# Fitting a nanobody to an anti-sigma F factor antagonist

This site on the anti-sigma F factor antagonist, from an unclassified Bacillota bacterium, poses a mixed chemical problem. Its helices and loops place greasy side chains among small serines and charged arginines, so a binder has to cover nonpolar surface without stranding polar groups. All structures and changes in binding described here were computed by a model, and none was measured.

Target sequence: MPKACFLKEDALQERTFRLDATSSANASGGDKLKVQTRKVGASLVVRLSGELDLATAEIFRRTVDAQLAKDGCSNLILVLKNVTFIDSSGIGAILGRYRLIRERQGRVIATGLRPAVRRVLEMSGVLRVVETAETEQQALESL

Starting nanobody: QVQLQESGGGLVQPGGSLRLSCAASGTPLSLLAMGWYRQAPGKERELVASIFIAGFTEYAESVEGRFTISRDNVKNTLYLQMNSLKPEDTAMYYCRDYVYDSWGQGTQVTVSS

In silico complex, binder last:
């Protein structure tokens, strides 16, 4: 299912979805997405590997929110070089974290965007509010 | 932190039209990514259409060309214009906000002769 979305997304600029529906009663999202975090100064660096979609968005959300509450970071860096797919649920999860960071007057920077993922984030409007950098180090230096 | 209330459902004959509304409060729609879902009796809830911050939209194949998702940021309201309705479109329709993962309570659409 697509999800809903996009990388393979058929319609150009316009397409269709997924999903999410009730079929996720015990999705194996943990196998499809790995989330690693570390604190660097006032920034939380989050590395994602795999697919960020209906089945996996919740683990991304919970992991980041817990670390933001624990560490008090005001900036968020998303390292997406190993992310191969994002759908509408993933887009929403990123936007939700953007709003949390903006409440702290901070910035969200995404790095390592593969071309297909970059296209989805551009078309969805995420990159109007989430900044980009080529590398994690460049993102840290801009803060 | 967003609250959603659907309206506009009802009974309509095949070939007819309805416009569903979803009033949002708590957060401006311009900051949200949203969609419409539906659930027919005995079936799973399925995506009908989505609209994202930059205005990008997506539609389920079964409704493409017949339904149009849109929003009015001044009224803070999401819409689903449904044309050329078929009995298969009969379902409870829900709006959903992807950013806070909120759902409305639903509005019933029944298409029958």
């Amino acid at each position: 299912m697509p999800k809903a979305c996009f990388l393979k997304e058929d319609a150009l600029q316009e397409r269709t979805f997924r999903l999410d529906a009730t079929s996720s009663a015990n999705a194996s999202g943990g196998d499809k997405l790995k989330v690693q975090t570390r604190k660097v100064g006032a920034s939380l660096v989050v590395r994602l590997s795999g697919e960020l979609d209906l089945a996996t968005a919740e683990i991304f959300r919970r992991t980041v929110d817990a670390q933001l509450a624990k560490d008090g970071c005001s900036n968020l860096i998303l390292v997406l070089k190993n992310v191969t797919f994002i759908d509408s649920s993933g887009i929403g999860a990123i936007l939700g974290r953007y709003r949390l960071i903006r409440e702290r007057q901070g910035r969200v920077i995404a790095t390592g965007l593969r071309p297909a993922v970059r296209r989805v984030l551009e078309m969805s409007g995420v990159l109007r509010v989430v900044e980009t950098a080529e590398t994690e180090q460049q993102a840290l230096e801009s803060l | 932190q967003v609250q959603l209330q659907e309206s506009g459902g009802g009974l309509v004959q095949p070939g007819g039209s309805l416009r569903l509304s979803c009033a949002a409060s708590g957060t401006p729609l311009s900051l949200l990514a949203m969609g419409w879902y539906r659930q027919a009796p005995g079936k799973e809830r399925e995506l009908v259409a989505s609209i994202f911050i930059a205005g990008f939209t997506e539609y389920a194949e079964s409704v493409e060309g017949r339904f149009t998702i849109s929003r009015d940021n001044v009224k803070n309201t999401l819409y689903l214009q449904m044309n050329s309705l078929k009995p298969e479109d009969t379902a409870m329709y829900y709006c959903r906000d992807y950013v806070y993962d909120s759902w409305g309570q639903g509005t019933q659409v029944t298409v029958s002769s």

Residues are numbered sequentially along each chain, without an antibody numbering scheme. Mutations always refer to the nanobody, whose binding loops are CDR1, CDR2 and CDR3. The starting design, which the model could not place reliably on the target, was the initial running best.

## 1. Tyr98→Trp and Asp101→His

This variant enlarged an aromatic ring and removed a negative charge in CDR3. Neither original residue had contacts that could be trusted. Should both mutations be made, the model predicted, recognition of the target would deteriorate. The variant also lacked a reliable pose, leaving the decline unexplained.

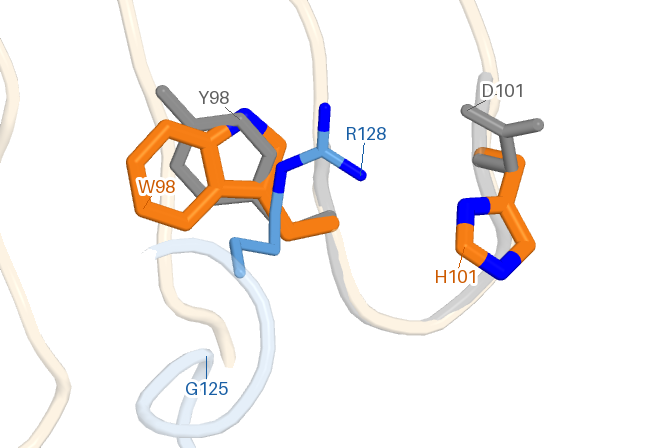
Tyr98→Trp and Asp101→His near target Gly125 and Arg128, with the old binder laid onto the new pose, old side chains in gray, new ones in orange and target residues in blue. Dashes in these pictures mark polar contacts in a single prediction; some don't hold up in repeat predictions, and the text doesn't count them.

## 2. Tyr98→Ile

Tyr98, still without known partners, gave way to a branched aliphatic side chain. For this mutation, the model expected binding to fall. No dependable pose emerged to show why, and the starting design remained the running best.

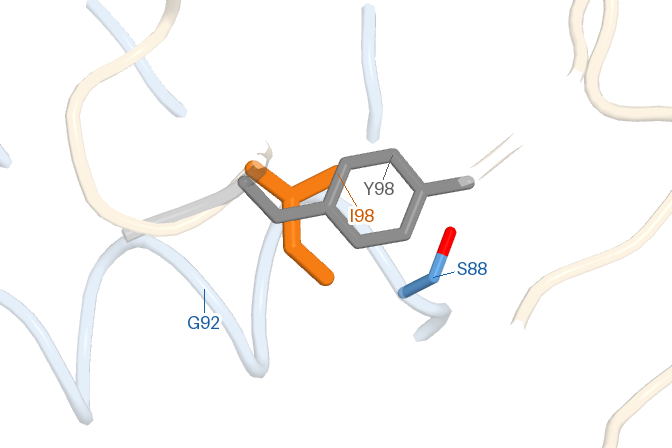
Tyr98→Ile, shown with target Ser88 and Gly92.

## 3. Phe56→Trp and Glu58→Trp

Two CDR2 residues with no established contacts became tryptophans. With both mutations applied, predicted binding was enhanced, and this variant became the running best.

The nanobody now had a credible pose, with Trp56 against target Met123 and Ser124, and Trp58 against target Leu19. Broad indole rings can cover methionine and leucine side chains well, which probably helped anchor the loop. The gain belonged to the pair, since neither mutation was tested alone.

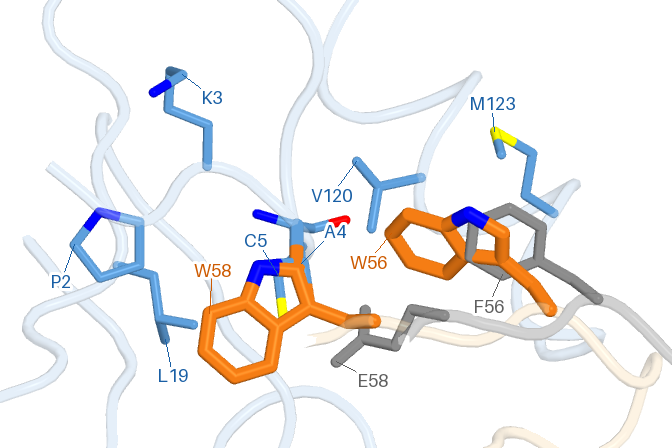
Phe56→Trp and Glu58→Trp, shown with target Pro2, Lys3, Ala4, Cys5, Leu19, Val120 and Met123.

## 4. Trp56→Ile and Trp58→Glu

Isoleucine replaced the ring lying on target Met123 and Ser124, and glutamate replaced the one on target Leu19. Should these mutations be made, recognition was predicted to weaken. The pose became uncertain again, perhaps because a smaller hydrophobe and a carboxylate covered too little nonpolar surface. Both tryptophans stayed.

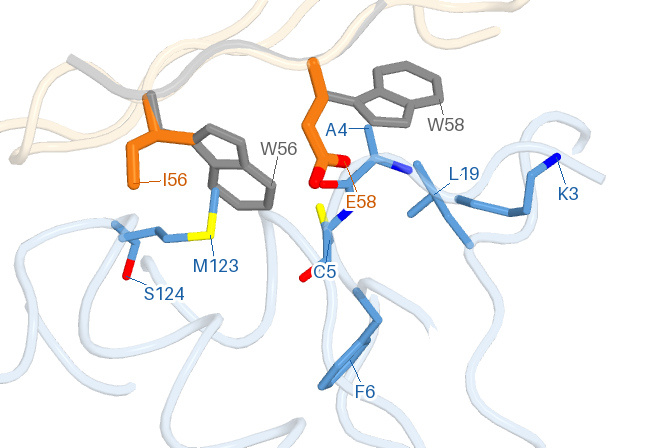
Trp56→Ile and Trp58→Glu, with the variant laid onto the earlier design's pose, near target Lys3, Ala4, Cys5, Phe6, Leu19, Met123 and Ser124.

## 5. Tyr98→Phe

In the running best, Tyr98 rested against target Ser88. This mutation removed only its hydroxyl, and the model expected binding to hold at about the same level. Phe98 still touched Ser88, although the pose shifted, suggesting that the hydroxyl contributed little. With no clear gain, the running best kept tyrosine.

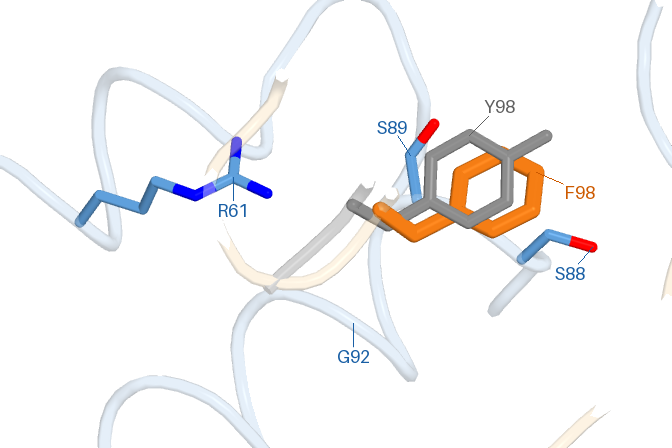
Tyr98→Phe, shown with target Arg61, Ser88, Ser89 and Gly92.

## 6. Tyr98→Trp

The same tyrosine on target Ser88 was exchanged for a larger, two-ring side chain. With tryptophan in place, computed binding was sharply reduced. The model could no longer settle on a pose. Small residues such as target Ser88 let a ring approach the helix closely, and an indole may have been too bulky for that fit.

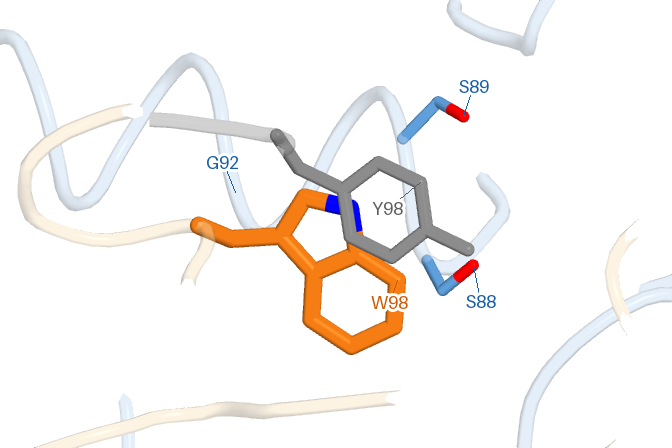
Tyr98→Trp, shown with target Ser88, Ser89 and Gly92.

## 7. Ser50→Gly

Ser50 in CDR2 formed a hydrogen bond with target Ser88. Should it become glycine, the model indicated, recognition would deteriorate severely. No reliable pose survived. Glycine has no hydroxyl and also loosens the backbone, and either effect could have unsettled the interface. Ser50 was retained.

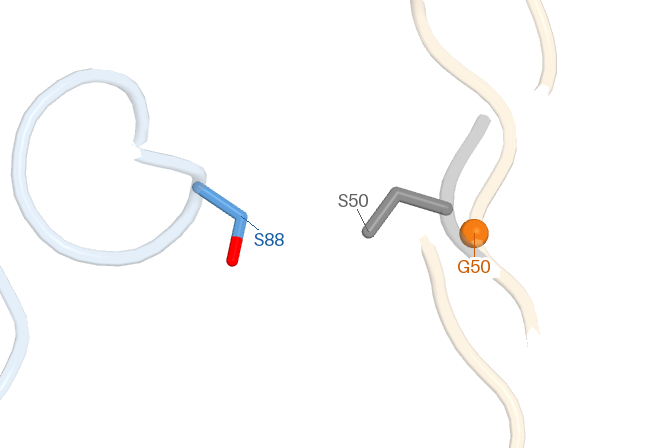
Ser50→Gly, shown with target Ser88.

## 8. Ser50→Gly and Tyr98→Ala

These mutations trimmed two partners of target Ser88, the hydrogen-bonding serine and the adjacent ring. For the pair, the model expected binding to fall steeply. The nanobody again had no trustworthy placement. Because Gly50 alone had produced a large predicted loss, the variant said little about alanine itself.

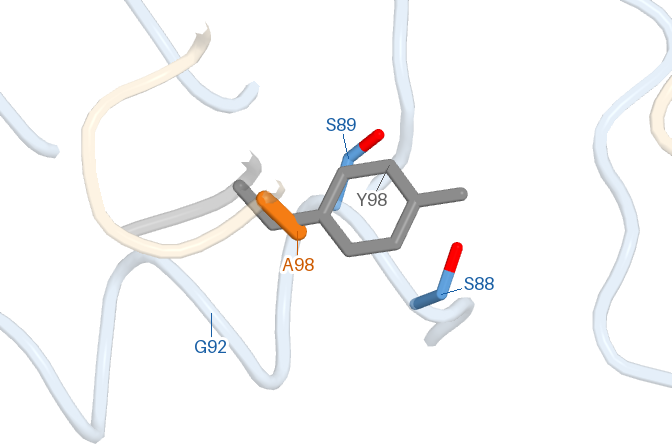
Tyr98→Ala, shown with target Ser88, Ser89 and Gly92.

## 9. Leu31→Ile

Leu31 in CDR1 lay against target Arg99 and made a backbone hydrogen bond to it. With its isomer isoleucine substituted, modelled binding was enhanced, giving a new running best.

Ile31 still touched Arg99 but lost the hydrogen bond. The pose shifted, and nanobody Trp58 gained a contact with target Glu14. Branching nearer the backbone may have seated the loop differently, but the contacts did not clearly explain the gain.

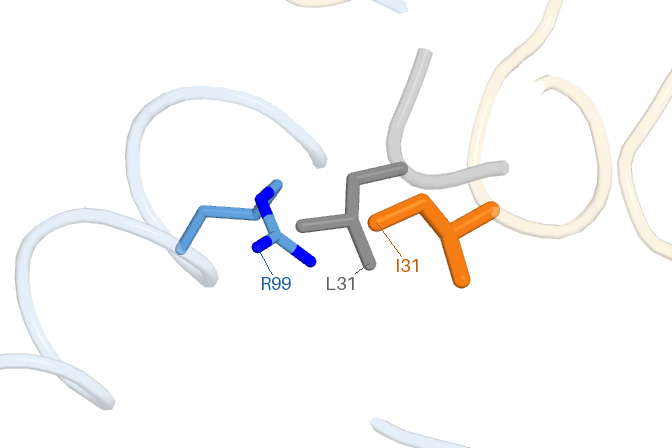
Leu31→Ile, shown with target Arg99.

## 10. Trp56→Phe and Trp58→Glu

Trp56 covered target Met123 and Ser124, while Trp58 touched target Glu14. Should both revert to their starting residues, recognition was predicted to decline.

In a shifted pose, Phe56 kept Met123 but lost Ser124, and nanobody Glu58 lay against target Cys5 and Phe6. The smaller ring's shorter reach and a charge beside nonpolar residues were both plausible costs. The running best was unchanged.

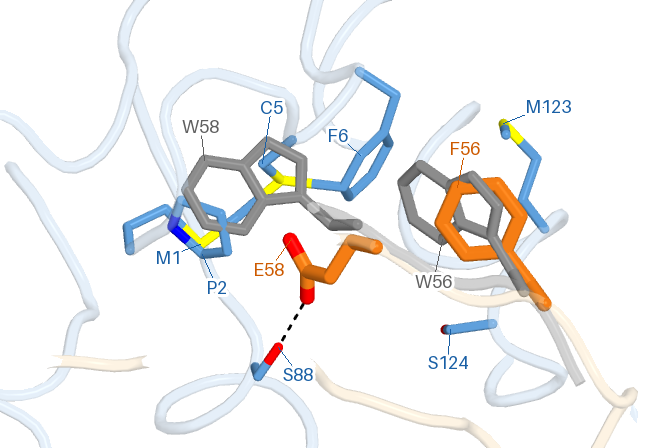
Trp56→Phe and Trp58→Glu, shown with target Met1, Pro2, Cys5, Phe6, Ser88, Met123 and Ser124.

## 11. Tyr59→Pro and Asp101→Ile

Tyr59 in CDR2 had no consistent partner, whereas Asp101 in CDR3 formed a salt bridge with target Arg61. For these mutations, the model expected a large fall in binding, and it found no convincing pose. Isoleucine could not pair with arginine's charge, but proline might also have distorted the backbone, so the cause remained ambiguous.

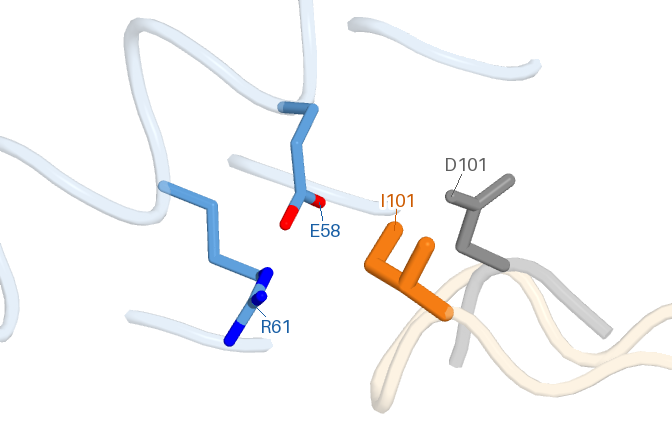
Asp101→Ile, shown with target Glu58 and Arg61.

## 12. Trp56→Ile and Trp58→Glu

The mutations of variant 4 were now made alongside Ile31, removing the rings on target Met123, Ser124 and Glu14. With them applied, predicted binding was reduced, and the tryptophans stayed.

This time a pose persisted, though it moved. Ile56 held only Met123, while nanobody Glu58 touched target Leu19 and hydrogen-bonded to its backbone. Nanobody Ser50 lost its bond to target Ser88. The new hydrogen bond apparently did not repay what was lost elsewhere.

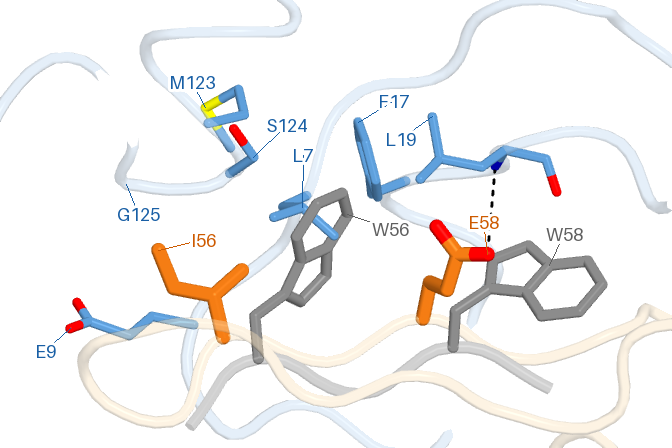
Trp56→Ile and Trp58→Glu, shown with target Leu7, Glu9, Phe17, Leu19, Met123, Ser124 and Gly125.

## 13. Tyr98→Ile

Isoleucine again replaced Tyr98, this time in a design where the ring lay on target Ser88. Should this mutation be made, the model predicted, recognition would deteriorate greatly. The pose became unreliable. Taken with the phenylalanine and tryptophan variants, this suggested that the position needed a flat ring of moderate size, and that hydrophobicity alone was insufficient.

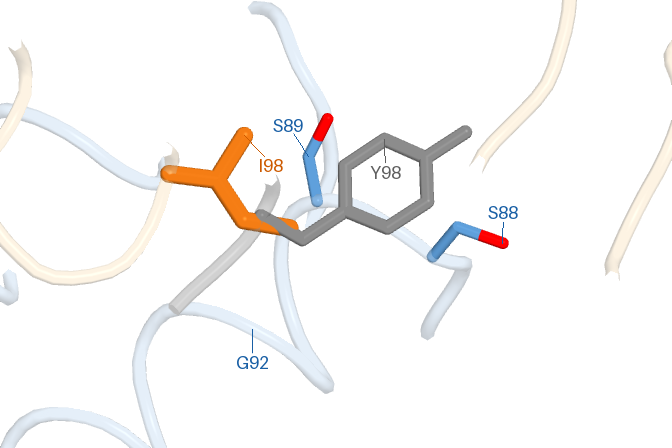
Tyr98→Ile, shown with target Ser88, Ser89 and Gly92.

## 14. Ser50→Gly and Trp56→Ile

This variant removed the hydroxyl bonded to target Ser88 and the indole on target Met123 and Ser124. For the combination, the model expected binding to drop heavily. It could not place the nanobody with confidence, as with the earlier Gly50 variants, so the share due to Ile56 was unknown.

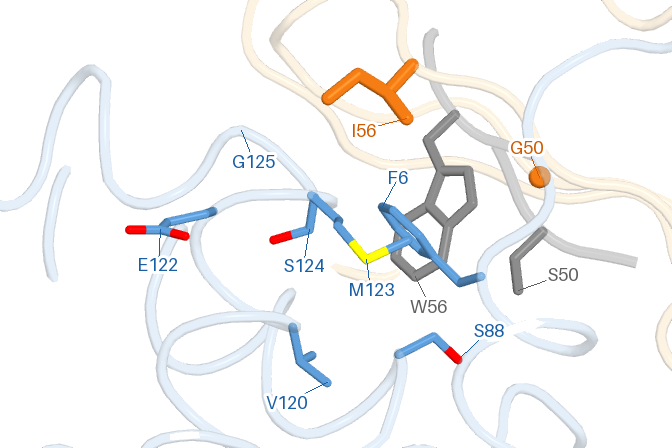
Trp56→Ile and Ser50→Gly, shown with target Phe6, Ser88, Val120, Glu122, Met123, Ser124 and Gly125.

## 15. Ala54→Ser and Tyr98→Phe

Ala54 in CDR2 only grazed target Met123, Ser124, Gly125 and Arg128, while Tyr98 rested on target Ser88. With both mutations applied, computed binding was greatly enhanced, and both entered the running best.

Ser54 hydrogen-bonded to the backbone of Met123 and Ser124, nestled against Ser124, and made a further bond to it between the two main chains. Phe98 touched target Ser89 as well as Ser88. The pose shifted, and nanobody Glu64 gained a salt bridge with target Lys3.

Backbone groups at a helix end often lack partners, which a small hydroxyl can supply. That chemistry and the neutral result of variant 5 pointed toward Ser54, but it was never tested alone, and Phe98 may have contributed in the new pose.

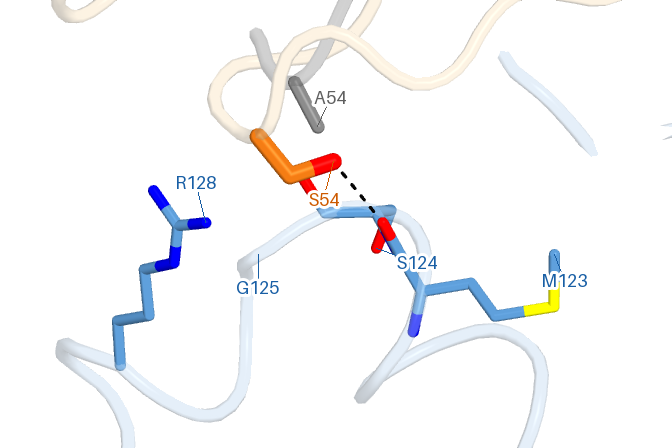
Ala54→Ser, shown with target Met123, Ser124, Gly125 and Arg128.

## What this target wants from a binder

Variant 15 was the best overall, with a confidently modelled interface and predicted binding far above that of the start. It carried Leu31→Ile, Ala54→Ser, Phe56→Trp, Glu58→Trp and Tyr98→Phe.

Final nanobody: QVQLQESGGGLVQPGGSLRLSCAASGTPLSILAMGWYRQAPGKERELVASIFISGWTWYAESVEGRFTISRDNVKNTLYLQMNSLKPEDTAMYYCRDFVYDSWGQGTQVTVSS

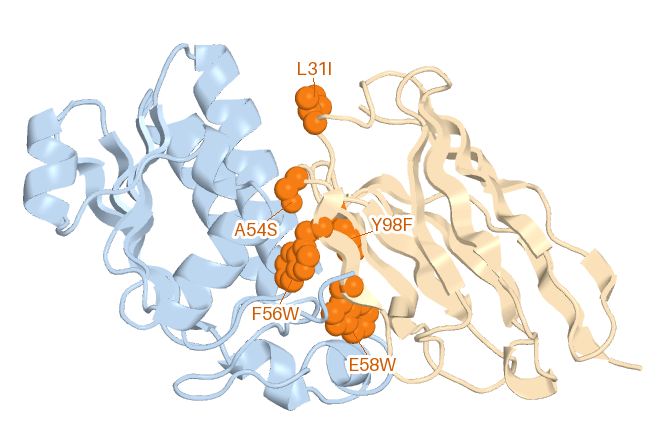
The whole final complex, with the target in pale blue, the nanobody in pale orange and side chains that differ from the start as orange spheres.

The predictions favored a CDR2 that combined broad nonpolar cover with short hydrogen bonds. In the final model, nanobody Trp56 spread over target Pro2, Ala4, Phe6, Val120, Met123 and Ser124, and Trp58 lay on target Phe6. The unmutated Phe52 and Ile53 extended that cover to target Ile91 and Leu95. Serines suited the polar spots, with Ser50 bonding to target Ser88 and Ser54 to the backbone of target Met123 and Ser124.

Elsewhere, the model favored phenylalanine or tyrosine at nanobody position 98 against target Ser88, and isoleucine over leucine at position 31 beside target Arg99. Acidic side chains at nanobody positions 101 and 64 paired with target Arg61 and Lys3, though neither was tested in isolation.

The predictions argued against glycine at nanobody position 50, tryptophan or isoleucine at 98, giving up the tryptophan pair at 56 and 58, and combining proline at 59 with loss of the charge at 101.